# Fitting an antibody to a charged and aromatic face of POT1C

The site on Protection of telomeres protein 1c (POT1C) from Arabidopsis thaliana poses a mixed chemical problem. Its strands and loops set arginine and lysine beside acidic groups and aromatic rings. A binder must cover the nonpolar surfaces while offering polar groups partners to replace the water they lose.

Target sequence: MAKKRDSPKLIKIKDAIKLINQEVSLIGIVLEQREPKQCRNNDWICTLRIIDDTYPSPGLTVNVYSRTLEQLPQIKNHDDMILFTRIKMQTFDSGKRVNAACSRWVSSFALFEGEDLILHADEDTSAVFVWDGTDAPPASILAK

Starting antibody Fv: VH: QLQLQESGPGLVKPSETLSLTCTVSGGSISSSSYYWGWIRQPPGKGLEWIGSIYTSGSTSYNPSLKSRVTISVDTSKNQFSLKLSSVTAADTAVYYCARSTTFDEWSGDSWFDYWGQGTLVTVSS VL: SYVLTQPPSVSVAPGQTARITCGGNNIGSKSVHWYQQPPGQAPVVVVYYDEDRPSGIPERFSGSNSGNTATLTISRVEAGDEAVYYCQVWDSSSDHYVFGGGTKLTVL

Predicted starting complex, target first:
């Protein structure tokens, strides 16, 4: 049985923050990256703060998890863009704050560096693609 | 408003079992987002984590105490409990129950956001 | 097992800045949480995940963490800040929570 992959529906951050406990796909500009940390299972986490035109302040915090340090997003420039696919929206601090989790099992990300785009996406677990510049990645890369 | 309250005997004889219960009110112990922990503090000394339990019954214990510690959960009473066997005078401490929270379950990285008031347990003949 | 080292005491004058350190091998790769324990009371978290504050904690409390040292900074110290302060991490290699030994802050 062949599956046709549909493009994930991108939503704006203003709408994503209302979809608690749901998986969403979105794109944003990376404003801040905290230093990577090691997790309980020797996985790695880095914390990003991203914005879009609908949510320029305070931005959305996204925790990105990977097996190794090298698999985390490698943010090079302050105007880099990142596409997240199937990240889980969640609350903390007694429901007062919202963040998102980019897990290494169900989520993926693609990093766009200026005009030369580098895609980090996974169809089953994770995959890395190089995207050489358009407004959006191909639908087949975004399906998972 | 979430509250945690320790209960149990304040005096325990050496070699016996210390047994404490933490009653949770203003929130549910069945929530999958939290771990429920015991921390102790000998008089005038620092904090020592004893162990934690997840709602499913999975436990994690301080290796230095693991052979003597049992933590259990009773969801019907909204409570979790500590048993520490074969106590000595070194086990005299204030015992706290606490909830730990995280950004998500995958990291396991967590901090204790609500604490009980603590109960002093003295081990003495 | 992983060890966190704190100075046993720090004294500052009111209105000054207190800096409380938490030393650990490669602590910069761990998330550091800080607790305030006033005399006779249970601890209260004042900083989590290196630098974040729970709701209700004043901006005077801040944290940083890099290399082998995490630091809790309390600016414009008040008499009500007198307490013992503990740092805490989760140590993945030994699978447990580790507390520092505590630092008594005195406001003179």

All structures here are modelled, so every effect on binding is a prediction rather than a measurement. Numbering runs sequentially along each chain and follows no antibody scheme. Binder residues carry the label VH or VL, and unlabelled residues belong to the target. Each round edits the reference, the best design so far.

## Round 1: VL S to I at position 29

In CDR-L1, VL S29 makes a backbone-to-backbone hydrogen bond with target Q38. With isoleucine in its place, the design ranks worse, and the starting design remains the reference. The model cannot place the variant reliably, so its contacts offer no explanation.

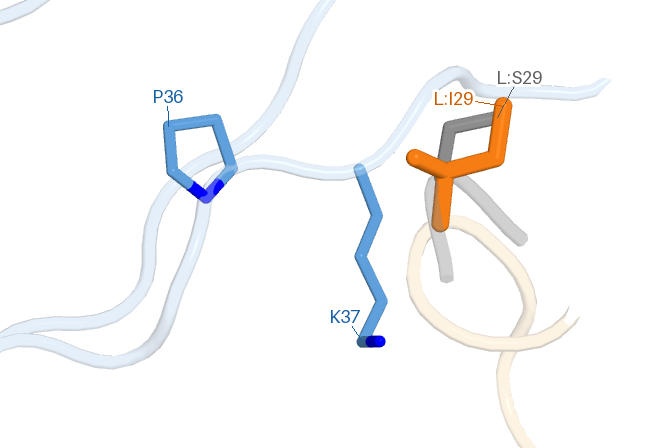
VL S to I at position 29 near target P36 and K37, with the old side chain gray, the new one orange and target residues blue. These views use one predicted model apiece and draw its polar contacts as dashes; the description keeps to bonds found in a majority of the models.

## Round 2: VH D to Y at position 109

Tyrosine replaces VH D109, a CDR-H3 residue with no lasting target contact. This variant ranks worse and is dropped. Its pose is too uncertain to show whether the lost charge or the added bulk is responsible.

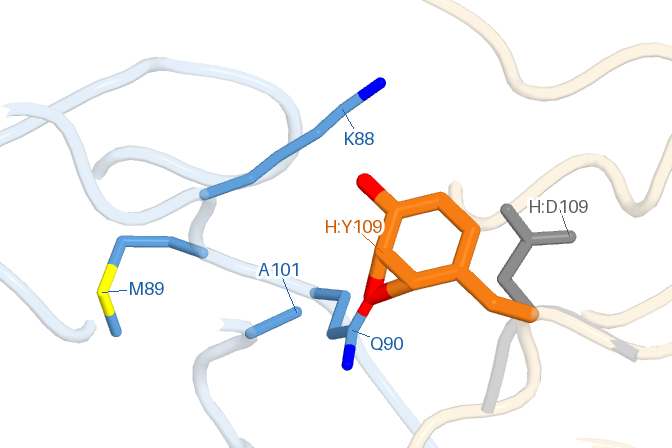
VH D to Y at position 109, with the old binder laid onto the new pose, near target K88, M89, Q90 and A101.

## Round 3: VH W to Y at position 106; VL S to Y at position 29

VH W106 in CDR-H3 rests against target Y65, A101, S103 and W105, while VL S29 holds its backbone bond to Q38. Changing both to tyrosine gives a design that ranks far better and becomes the reference.

VL Y29 keeps the backbone bond and lays its ring against W44. VH Y106 touches C39, Y65 and W105, hydrogen bonds to N41 and D43, and reaches R40 through its backbone. The pose also shifts, bringing VH Y34 to D93 and S94 while VL Y48 leaves F92. Covering W44 plausibly helps, but the round cannot separate the edits.

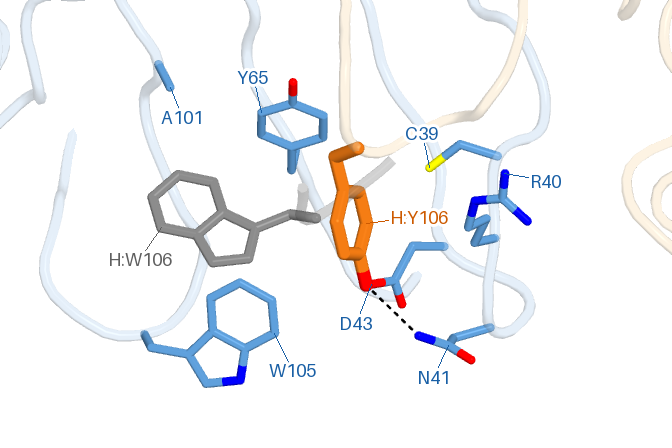
VH W to Y at position 106 among target C39, R40, N41, D43, Y65 and W105.

## Round 4: VH D to N at position 104; VL Y to P at position 49

VH D104 touches target I45 and hydrogen bonds to Y65. VL Y49, in CDR-L2, lies against R34, bonds to it through the backbone and also hydrogen bonds to T47. With asparagine and proline in these places, the design ranks far worse, and neither edit is kept.

No dependable pose emerges. Proline removes a ring and a backbone NH, and asparagine removes a charge, so either could be costly.

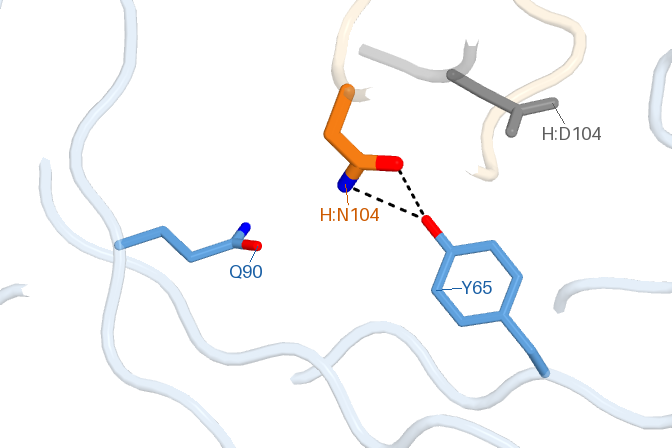
VH D to N at position 104, with the old binder laid onto the new pose, beside target Y65 and Q90.

## Round 5: VH S to Y at position 60, Y to F at position 106 and S to Y at position 110

Neither serine steadily touches the target, whereas VH Y106 hydrogen bonds to N41 and D43 and leans on Y65 and W105. The combination ranks better and is carried forward.

VH F106 retains only the contact with Y65. VH Y110 grazes R40, and VH Y60 finds no lasting partner. Elsewhere, VH F103 gains I45 and N63, VH D104 bonds to Q90, and VH Y34 releases D93 and S94. CDR-H3 may sit more snugly, although no single edit can yet take credit.

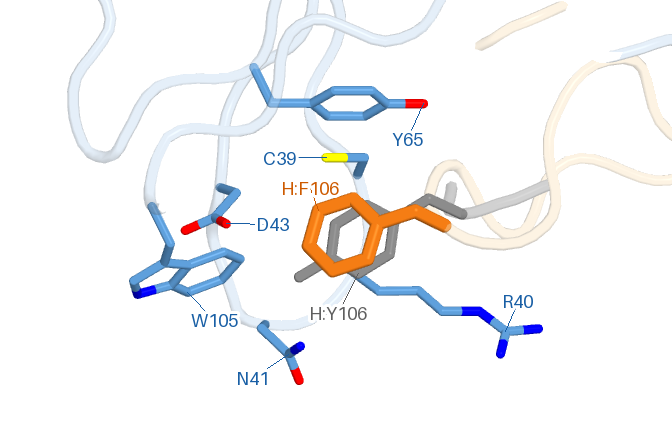
VH Y to F at position 106 near target C39, R40, N41, D43, Y65 and W105.

## Round 6: VH T to H at position 55, S to E at position 100 and S to A at position 107

VH T55 and VH S100 lack steady target contacts, and VH S107 only brushes C39, R40, I45 and Y65. The edited design ranks about the same, so the reference stands.

VH E100 forms a salt bridge with R40, VH A107 meets N41, and VH H55 stays unengaged. VH D104 trades its bond to Q90 for one to N63. The new charge pair may merely repay the cost of stripping water from its partners.

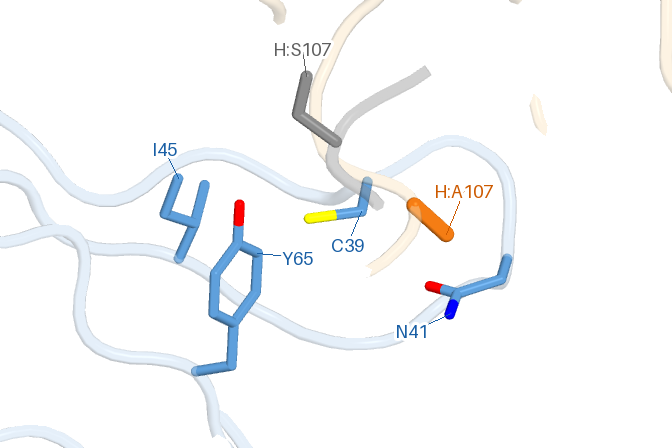
VH S to A at position 107 beside target C39, N41, I45 and Y65.

## Round 7: VH F to Y at position 106

This edit restores a hydroxyl to VH F106, the ring resting on target Y65. The result ranks worse, and phenylalanine stays.

Tyrosine regains the bonds to N41 and D43, but VH F103 loses N63 and its backbone bond to N99, and VH D104 loses Q90. In this background, satisfying the hydroxyl appears to cost the neighbouring residues more than it returns.

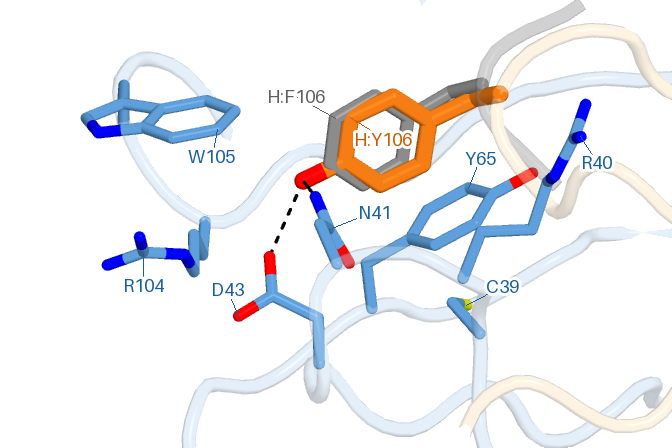
VH F to Y at position 106 with target R40, N41, D43, Y65 and W105.

## Round 8: VH S to E at position 100 and F to W at position 106

VH S100 has no regular partner, and VH F106 contacts target Y65. With glutamate and tryptophan, the design ranks about level with the reference and is not adopted.

VH E100 again pairs with R40, and the larger ring spreads across Y65, K88, A101, S103 and W105. However, VH F103 loses I45, N63 and N99, so gains and losses may cancel.

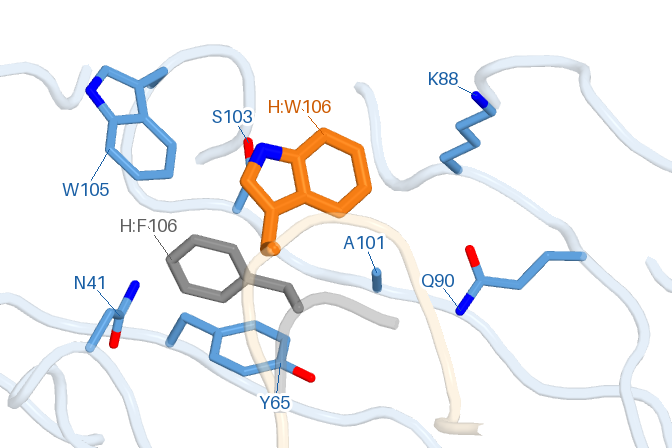
VH F to W at position 106 among target Y65, K88, A101, S103 and W105.

## Round 9: VH G to D at position 27, S to E at position 52 and F to W at position 106

VH G27 in CDR-H1 and VH S52 in CDR-H2 have no persistent target contact, while VH F106 sits against Y65. Together the edits rank better, giving a new reference.

VH E52 makes a salt bridge with R40, which also gains hydrogen bonds to VL Y97 and the backbone of VH G108. VH W106 covers Y65 and S103, this time with VH F103 keeping its contacts. VH D27 remains unengaged. A better enclosure for R40 is a reasonable explanation, though the glutamate is not tested alone.

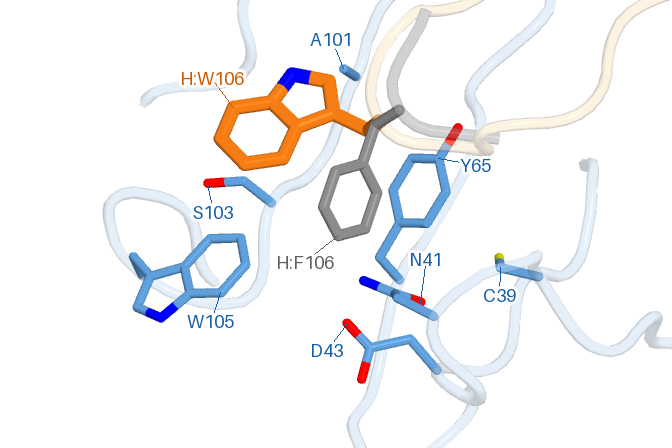
VH F to W at position 106 near target N41, D43, Y65, A101, S103 and W105.

## Round 10: VH T to H at position 55 and S to E at position 100

Neither VH T55 nor VH S100 holds on to the target. Replacing them leaves the ranking essentially unchanged, and the reference is retained. The new side chains find no steady partners either, perhaps, in the case of VH E100, because VH E52 already serves R40.

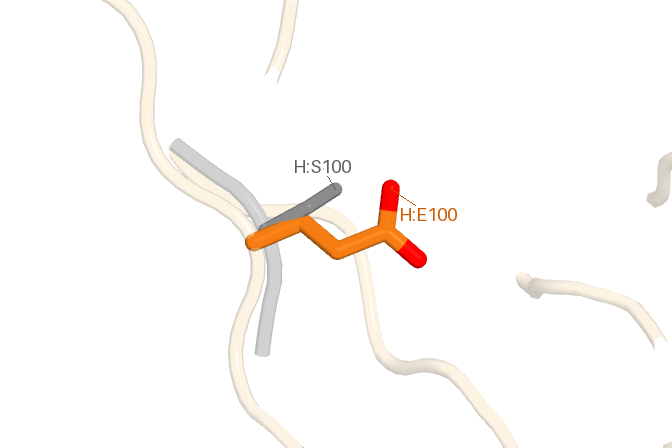
VH S to E at position 100, with no target residue close enough to draw.

## Round 11: VH T to H at position 55, S to E at position 100 and S to A at position 107

VH T55 and VH S100 are unengaged, while VH S107 now touches target Y65 and bonds to it through the backbone. The variant ranks about the same and is set aside.

Of the new residues, only VH A107 engages, touching C39 and Y65 and pairing its backbone with that of R40. Exchanging one backbone bond for another seems an even trade.

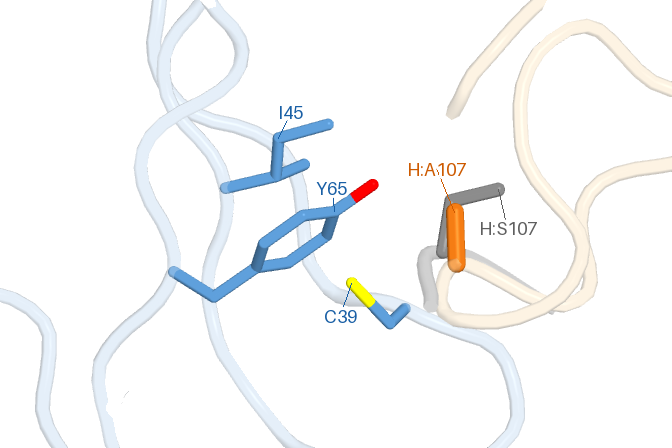
VH S to A at position 107 beside target C39, I45 and Y65.

## Round 12: VH T to H at position 55, S to E at position 100 and D to Y at position 109

None of the outgoing residues has a lasting target contact. The design ranks worse, leaving the reference in place.

VH Y109 lies against K37 and C39 and bonds to the backbone of Q38, while the other edits make no steady contact. Those two are neutral in round 10, so suspicion falls on the tyrosine, in agreement with round 2. The added contacts do not explain the loss; aspartate may support the loop's shape or complement nearby positive charge.

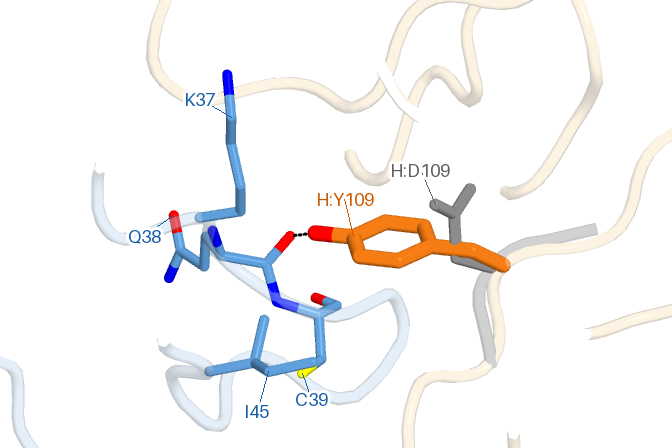
VH D to Y at position 109 near target K37, Q38, C39 and I45.

## Round 13: VH T to H at position 55, S to E at position 100 and W to F at position 106

Of the residues replaced, only VH W106 engages the target, at Y65 and S103. This combination ranks slightly worse and is not kept.

VH F106 reaches Y65, A101 and S103, and VH E100 skims R40. VH E105 gains a salt bridge to K88, but VH S107 no longer rests on Y65. The smaller ring may fill this space a little less well in the present background.

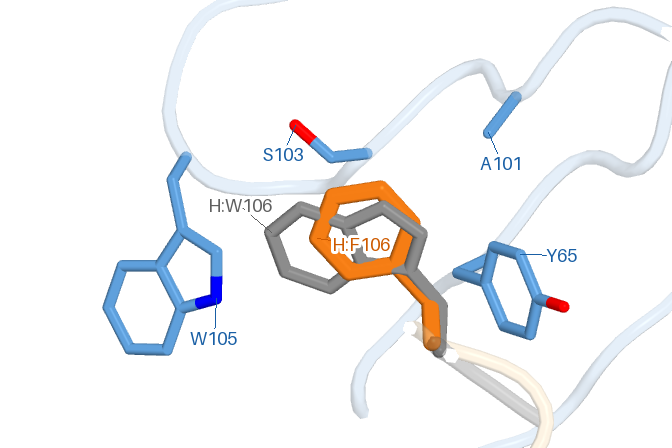
VH W to F at position 106 with target Y65, A101, S103 and W105.

## Round 14: VH T to H at position 55, S to E at position 100 and W to Y at position 106

The same unengaged pair changes, and tyrosine replaces VH W106 against target Y65 and S103. The design ranks on a par with the reference, which stays.

VH Y106 contacts Y65, A101 and S103, and VH E100 only brushes R40. Unlike in round 7, tyrosine does not bond to N41 or D43, and its neighbours keep their contacts, which may be why it is tolerated.

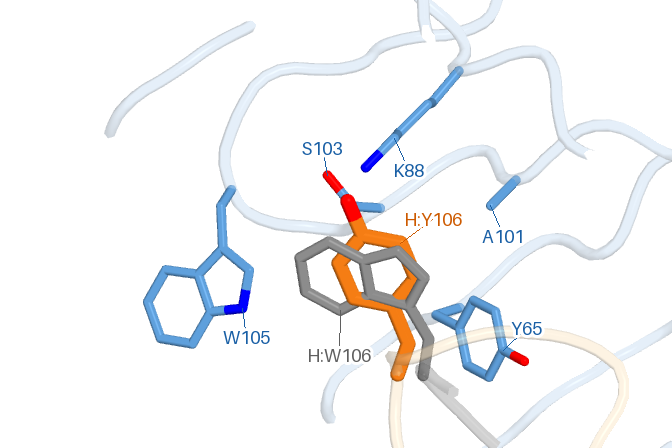
VH W to Y at position 106 among target Y65, K88, A101, S103 and W105.

## The resulting design and what the site asks for

The best design is the one from round 9: VH: QLQLQESGPGLVKPSETLSLTCTVSGDSISSSSYYWGWIRQPPGKGLEWIGEIYTSGSTYYNPSLKSRVTISVDTSKNQFSLKLSSVTAADTAVYYCARSTTFDEWSGDYWFDYWGQGTLVTVSS VL: SYVLTQPPSVSVAPGQTARITCGGNNIGYKSVHWYQQPPGQAPVVVVYYDEDRPSGIPERFSGSNSGNTATLTISRVEAGDEAVYYCQVWDSSSDHYVFGGGTKLTVL

It ranks far better than the start. In VL it carries S to Y at position 29. In VH it carries G to D at position 27, S to E at position 52, and S to Y at positions 60 and 110, with position 106 back at its original tryptophan.

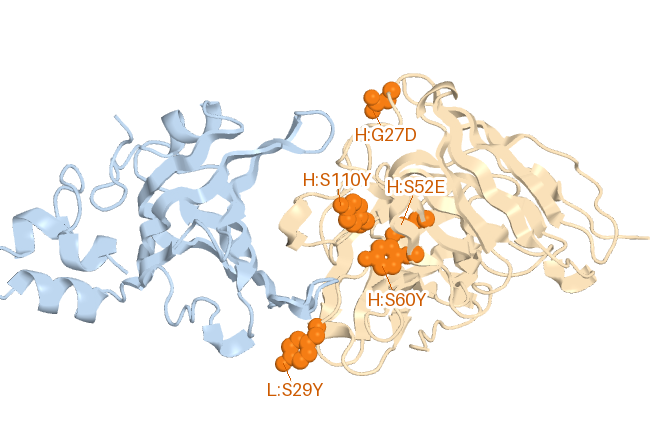
The final complex, with the target pale blue, the binder pale orange and side chains that differ from the start as orange spheres.

The predictions favor aromatic cover for the target's rings: VL Y29 on W44, VH F103 on F92 and neighbouring I45, and VH position 106 on Y65. Tryptophan serves well at that last position, while the order of phenylalanine and tyrosine depends on the background. Beside these rings, VH D104 hydrogen bonds to N63, Y65 and Q90, and VL Y49 spans R34 and T47.

The favored model also gives basic residues acidic partners: VL D50 for K37, VL E51 and VL D52 for R34, and VH E52 for R40, which VL W90 and VL Y97 help enclose. A glutamate at VH position 100 brings no evident predicted gain.

The predictions argue against isoleucine at VL position 29, tyrosine in place of VH D109, and the pairing of VH N104 with VL P49. More broadly, they favor new contacts that leave the existing grip of CDR-H3 intact.